# A minibinder on the surface of a hemerythrin-like domain

Let's begin with the surface that the binder covered. Our target was a hemerythrin-like domain-containing protein from Pseudomonadota, and the site was a largely greasy patch, formed by a proline-rich loop and the helices beside it. The binder was a miniprotein of 64 residues.

Here is the target: MNTKDKHMLDYPQVALAFMNHDHAEFIEMREQLLAALAKEGTTAEVDALLDRLLEHTRTHFGEEERQMREAQFPPYPMHKGEHDRVLTEMEGRVAEWKQGRDAEALRNWMDKAVGDWFVNHVGMMDFVTARFIAATQS

And here is the starting design: NKLRGNFKMFKNAVIEHYGIEDPSEVEDKFDETLEKVEDGELTLDEAFDELVELWLELKEEYEQ

In the starting model, the binder's first helix lay along the target's P74, P75, M78, M124 and M125. Its third helix covered the target's F127, V128, R131, F132, A135 and T136, and also reached F73 in the loop.

Each mutant carried one substitution in the binder and was compared with the best design so far. Every structure and binding effect I describe was computed, so please don't take any of them as an experimental finding.

## L56->M

The predicted consequence of L56->M for complex formation was a loss. On the binder's third helix, leucine had rested against the target's F132 and A135. Methionine kept both and reached T136 as well, so the contacts alone don't explain the result. Perhaps the branched leucine fitted more snugly than a flexible chain could. Leucine stayed.

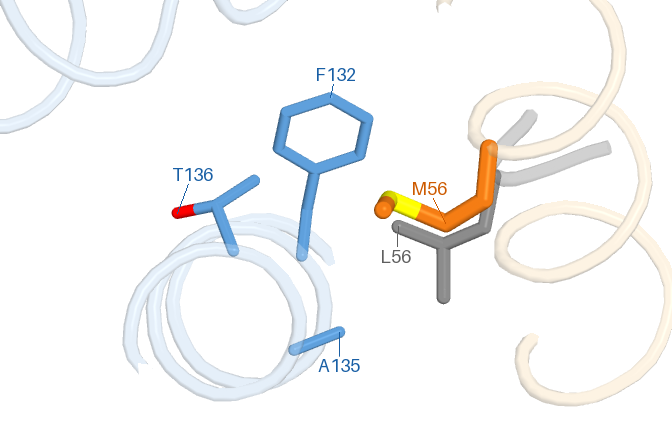
L56->M is shown beside the target's F132, A135 and T136, with the old side chain gray, the new one orange and target residues blue. In every panel, a dashed line is a polar contact in that particular model; some don't hold up in repeat predictions, and the text doesn't count them.

## K59->P

Against the target, K59->P made for a worse binder in the prediction. The lysine, further along the third helix, had leaned on the target's T136, whereas proline found no lasting partner. The binder's V14 also lost touch with the target's P74. Proline has no backbone NH to donate to a helical hydrogen bond, so it may have disturbed the helix besides removing a contact. Lysine was retained.

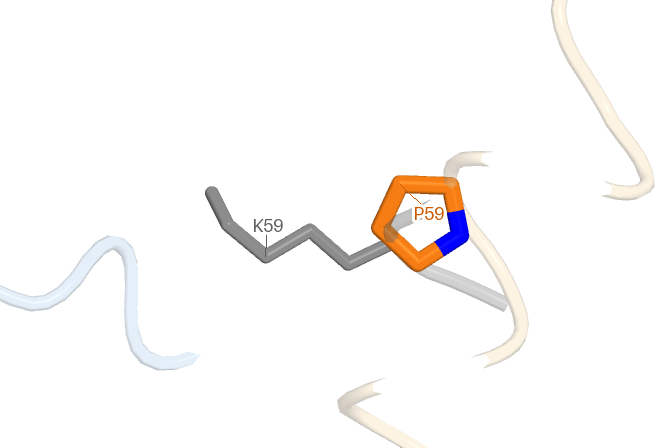
K59->P is shown with the old binder laid onto the new pose, and no target residue is close enough to draw.

## N6->F

N6->F made predicted binding stronger. Asparagine, on the first helix, had met only the target's M124, while phenylalanine spread across M124, M125 and V128. Some contacts went in exchange: the binder's F10 left M125, F48 left M124 and W55 left V128.

Why might that trade have paid off? Methionine and valine side chains offer a polar amide little, but they make a good bed for an aromatic ring, which probably buried more nonpolar surface. This mutant became the best design so far.

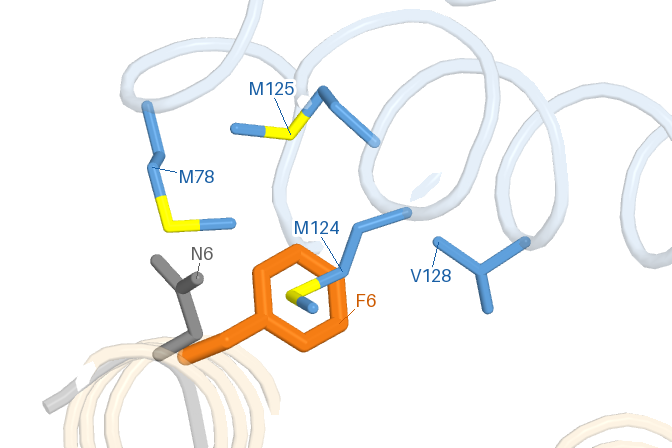
N6->F is shown with the target's M78, M124, M125 and V128.

## F10->L

The F10->L mutant was a keeper, predicted to bind the target better. One helical turn from F6, the ring of F10 had by then been touching the target's F73, P75, V128 and F132. The smaller leucine touched just P75 and M78.

Around it, the interface rearranged. The binder's F6 gained M78 and gave up V128, F48 recovered M124, and W55 recovered V128, while a salt bridge from the binder's D45 to the target's R131 disappeared. My reading is that the aromatic side chains had been crowded, and leucine let its neighbors settle. The best design so far now carried both F6 and L10.

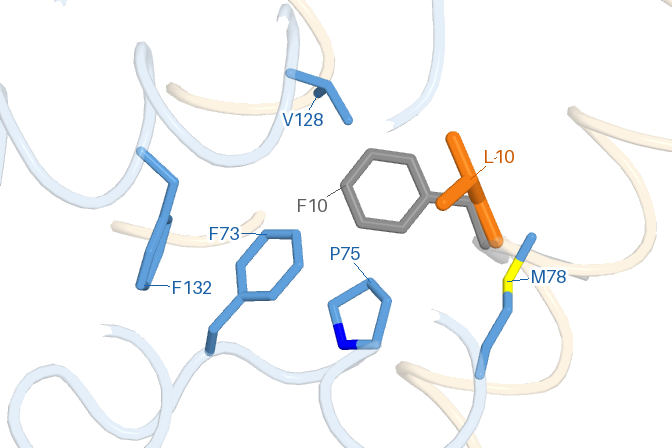
F10->L is shown with the target's F73, P75, M78, V128 and F132.

## L3->D

For L3->D, the computed effect on complex formation was essentially nil. Near the start of the first helix, leucine had only grazed the target's M124, and aspartate did the same. Burying a charge against methionine would normally be costly, so this position was probably mostly exposed to solvent. Leucine remained.

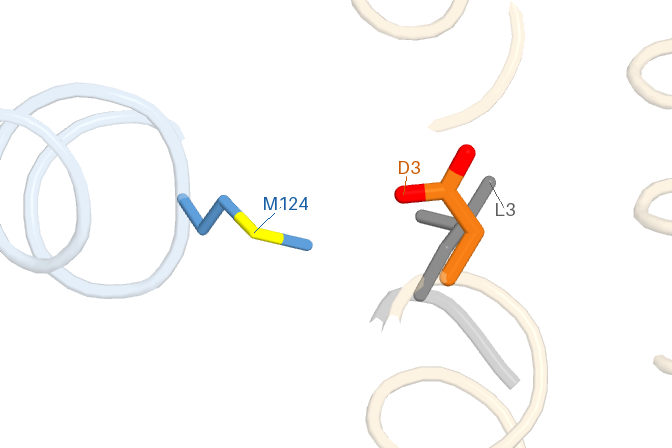
L3->D is shown near the target's M124.

## L3->F

L3->F made for a practically unchanged binder in the model. Like the leucine, the ring merely brushed the target's M124. Phenylalanine had helped at binder position 6, but here it apparently sat too far out to bury much surface, and it was not adopted.

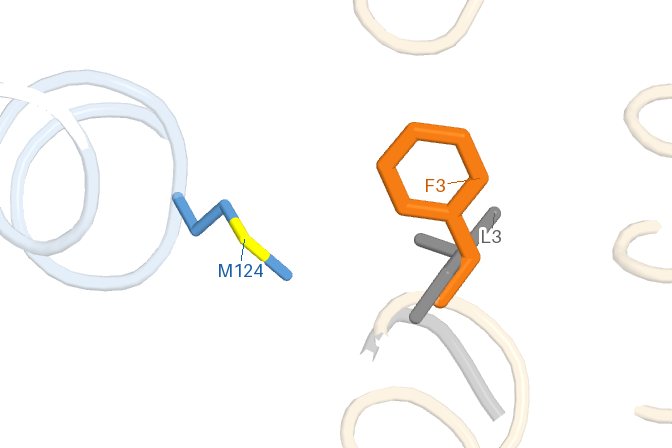
L3->F is shown beside the target's M124.

## F6->W

F6->W made predicted binding much weaker. Tryptophan touched the same target residues as phenylalanine had, namely M78, M124 and M125. The visible loss came elsewhere, where the binder's L56 parted from the target's F132.

That hardly accounts for so large a drop. One possibility is that the bulkier double ring wedged the binder out of its fit, with effects reaching the third helix. We kept F6.

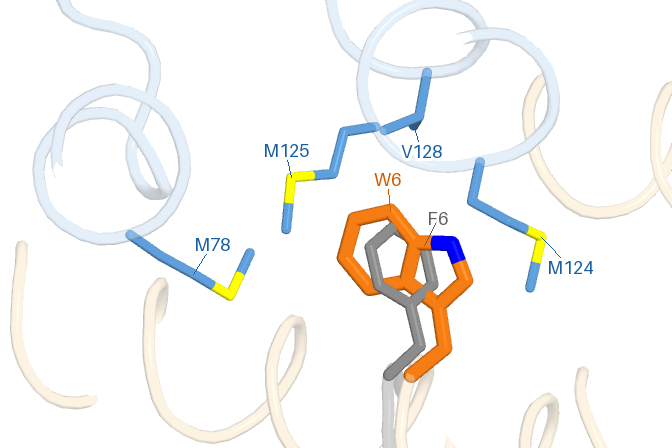
F6->W is shown with the target's M78, M124, M125 and V128.

## W55->M

The W55->M mutant was predicted to bind better, and it was carried forward. From the third helix, tryptophan had contacted the target's F73, P75, V128 and F132. Methionine held on to F73, P75 and F132, and exchanged V128 for P74 in the loop.

The binder's F6 and V52 both picked up V128, although L10 lost M78 and V14 loosened from P74. A slim, flexible side chain plausibly followed the loop more closely and left room for others around V128. The best design so far now combined F6, L10 and M55.

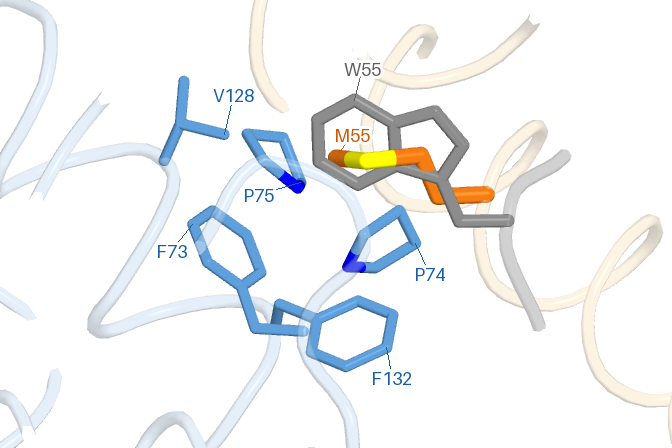
W55->M is shown with the target's F73, P74, P75, V128 and F132.

## V52->Y

The modelled consequence of V52->Y was a large loss in binding. Valine, in the middle of the third helix, had nestled against the target's V128, R131 and F132. Tyrosine kept R131 and reached A135, but abandoned V128 and F132. The ring was probably too big for the space and turned outward, giving up the hydrophobic fit. Valine stayed.

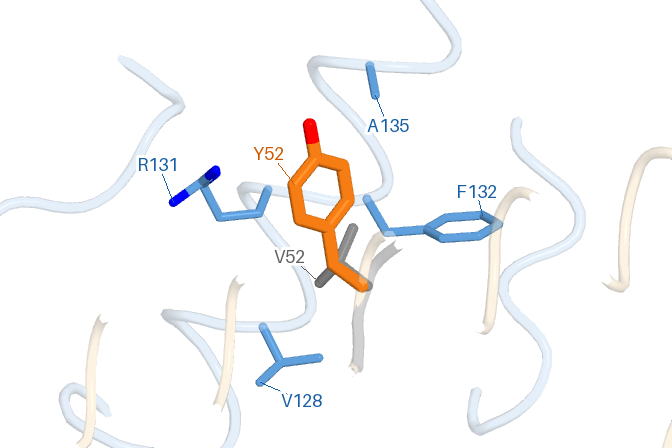
V52->Y is shown with the target's V128, R131, F132 and A135.

## V14->I

Against the target, V14->I was expected to make a binder much like its parent. By this point, the valine on the first helix only skimmed the target's P74. Isoleucine skimmed P74 and P75, so its extra carbon seemingly added little real packing. The substitution was set aside.

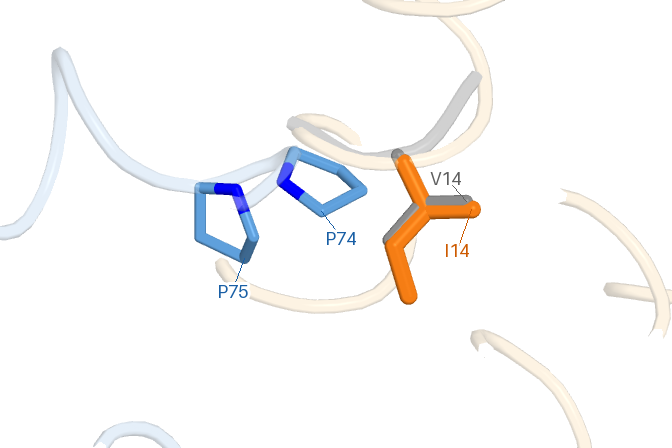
V14->I is shown next to the target's P74 and P75.

## K2->R

K2->R made predicted binding no different to speak of. At the beginning of the first helix, lysine had made only glancing contact with the target's N120. Arginine formed a salt bridge with the target's D116, hydrogen-bonded to N120, and lay against N120 and M124.

Why did all that bring no benefit? The contacts don't tell us, though exposed polar pairs compete with water, and holding a long side chain still has a cost. Lysine remained.

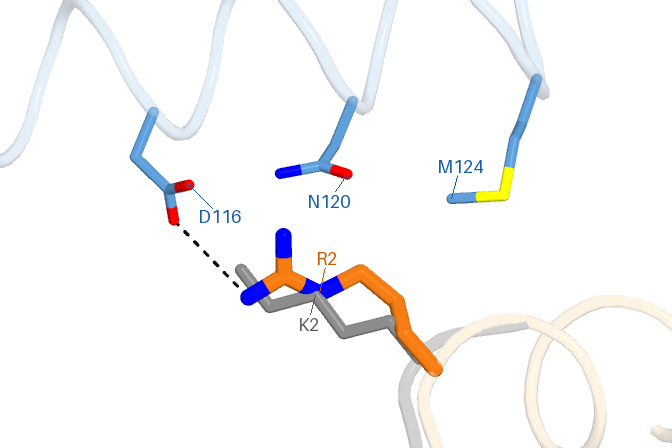
K2->R is shown with the target's D116, N120 and M124.

## V14->A

The V14->A mutant brought neither gain nor loss in computed binding. Alanine, like valine, was only just within reach of the target's P74. Elsewhere, the binder's M9 gained M125 and L10 gained V128, while F6 lost M78 and M55 lost F73. These shifts may have cancelled out. With both larger and smaller side chains tolerated, position 14 seemed to contribute little, and valine was left in place.

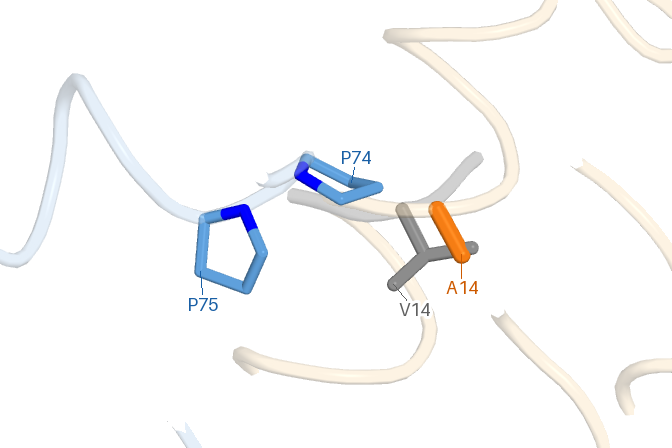
V14->A is shown next to the target's P74 and P75.

## K2->L

For K2->L, the predicted consequence for complex formation was no real difference. Leucine settled against the target's N120 and M124, where lysine had only brushed N120. A nonpolar contact at this edge thus did no more than arginine's polar ones, perhaps because it stayed partly exposed. It was not kept.

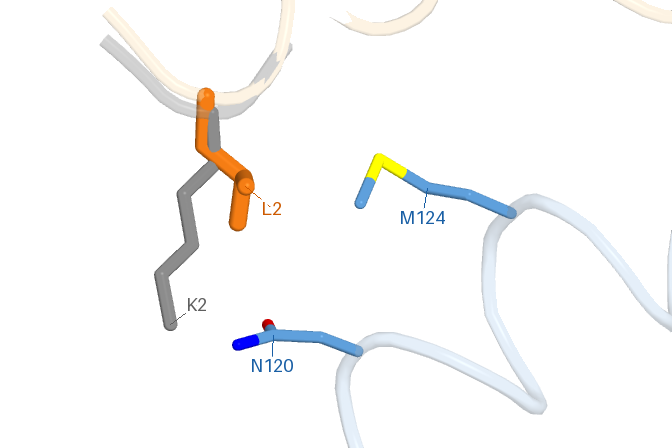
K2->L is shown with the target's N120 and M124.

## F6->N

F6->N, which restored the original residue, made for a worse binder in the calculation. Phenylalanine had been covering the target's M78, M124, M125 and V128, and asparagine retained only M124. The binder's L44 gained M124, but V52 lost V128.

So the ring still mattered with L10 and M55 in place. Taken with the tryptophan mutant, this suggested a spot that needed nonpolar bulk, but only up to a point. F6 stayed.

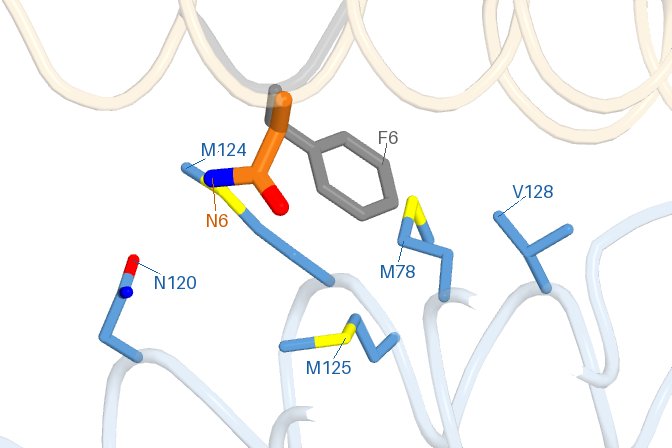
F6->N is shown with the target's M78, N120, M124, M125 and V128.

## L3->A

L3->A left predicted binding about where it was. Alanine remained on the fringe of the target's M124, just as leucine had. Small, charged and aromatic replacements had now all behaved alike, as we would expect of a position outside the packed interface. The best design so far kept its leucine.

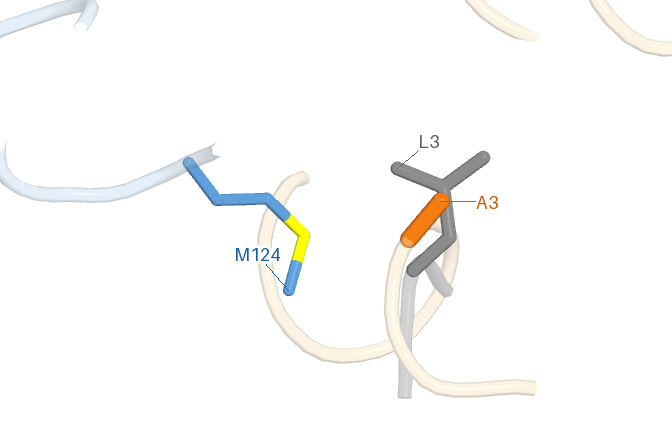
L3->A is shown near the target's M124.

## E53->N

The E53->N mutant showed no appreciable change in modelled binding. In the starting design, this third-helix glutamate had formed a salt bridge with the target's R131. In the best design so far, however, it had no persistent partner on the target, and neither did asparagine. There was probably little left to lose, and glutamate was retained.

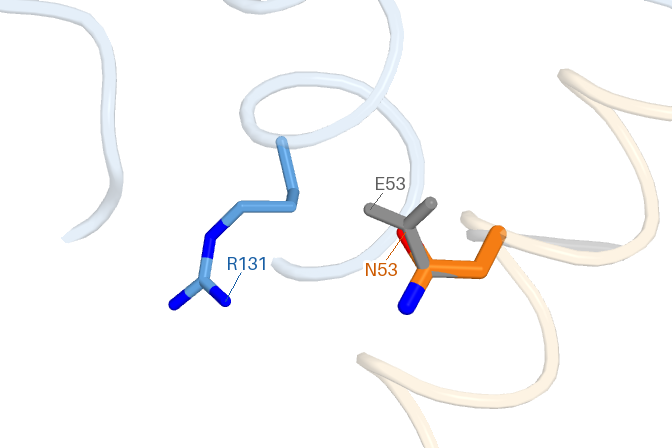
E53->N is shown with the target's R131.

## K2->F

The computed consequence of K2->F for binding was negligible. The ring lay against the target's N120 and M124, much as leucine had, replacing lysine's faint touch on N120. Arginine, leucine and phenylalanine had each added contacts without a predicted benefit, which suggested that this rim had little to offer. Lysine stayed.

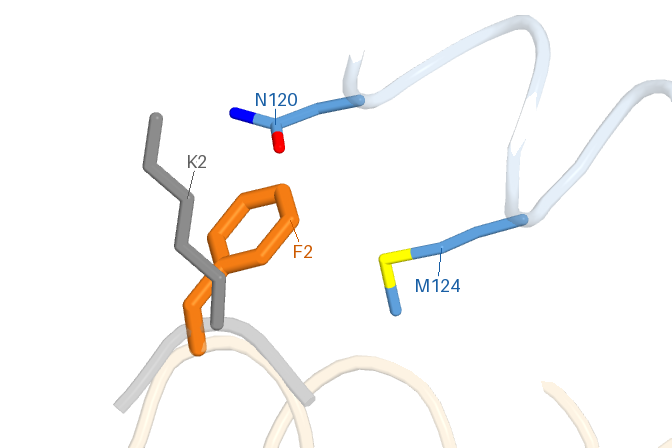
K2->F is shown with the target's N120 and M124.

## The final design and what this target wants

The best design overall carried N6->F, F10->L and W55->M. It was predicted to bind far better than the starting design, and its interface was modelled with confidence.

Here is its sequence: NKLRGFFKMLKNAVIEHYGIEDPSEVEDKFDETLEKVEDGELTLDEAFDELVELMLELKEEYEQ

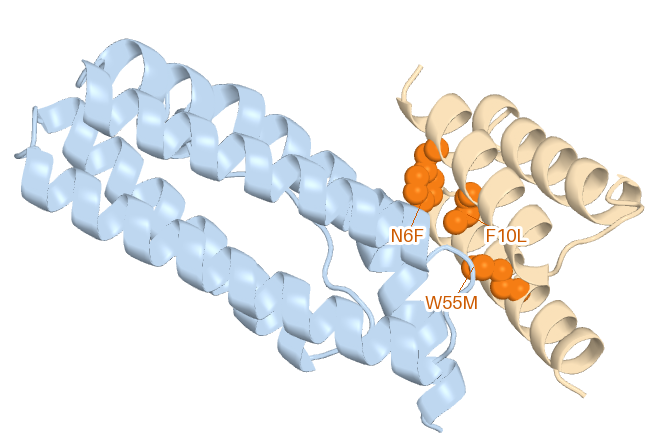
The whole final complex is shown with the target pale blue, the binder pale orange, and the side chains that differ from the start as orange spheres.

So what should you take away? The predictions favor nonpolar side chains matched in size to the space available. On the binder's first helix, they favor phenylalanine at position 6, over the target's M78, M124, M125 and V128, and leucine at position 10, against P75. On the third helix, they favor a compact valine at 52, against V128, R131 and F132, and a flexible methionine at 55, between the loop and F132. Leucine is preferred at 56, against F132 and A135, and lysine at 59 lay against T136 and hydrogen-bonded to the backbone of A71.

Other binder residues completed the modelled interface but were never varied. M9 met the target's M78, and A13, H17 and Y18 lined the loop prolines. D45 touched F127, F48 covered M124, F127 and V128, and D49 formed a salt bridge with R131.

The predictions argue against tryptophan or asparagine at binder position 6, tyrosine at 52, methionine at 56 and proline at 59, and against keeping the original aromatic rings at 10 and 55. Positions 2, 3, 14 and 53 tolerated everything tried and rewarded none of it. For this target, the predictions favor a close, uncrowded fit in the hydrophobic center over extra contacts around the rim.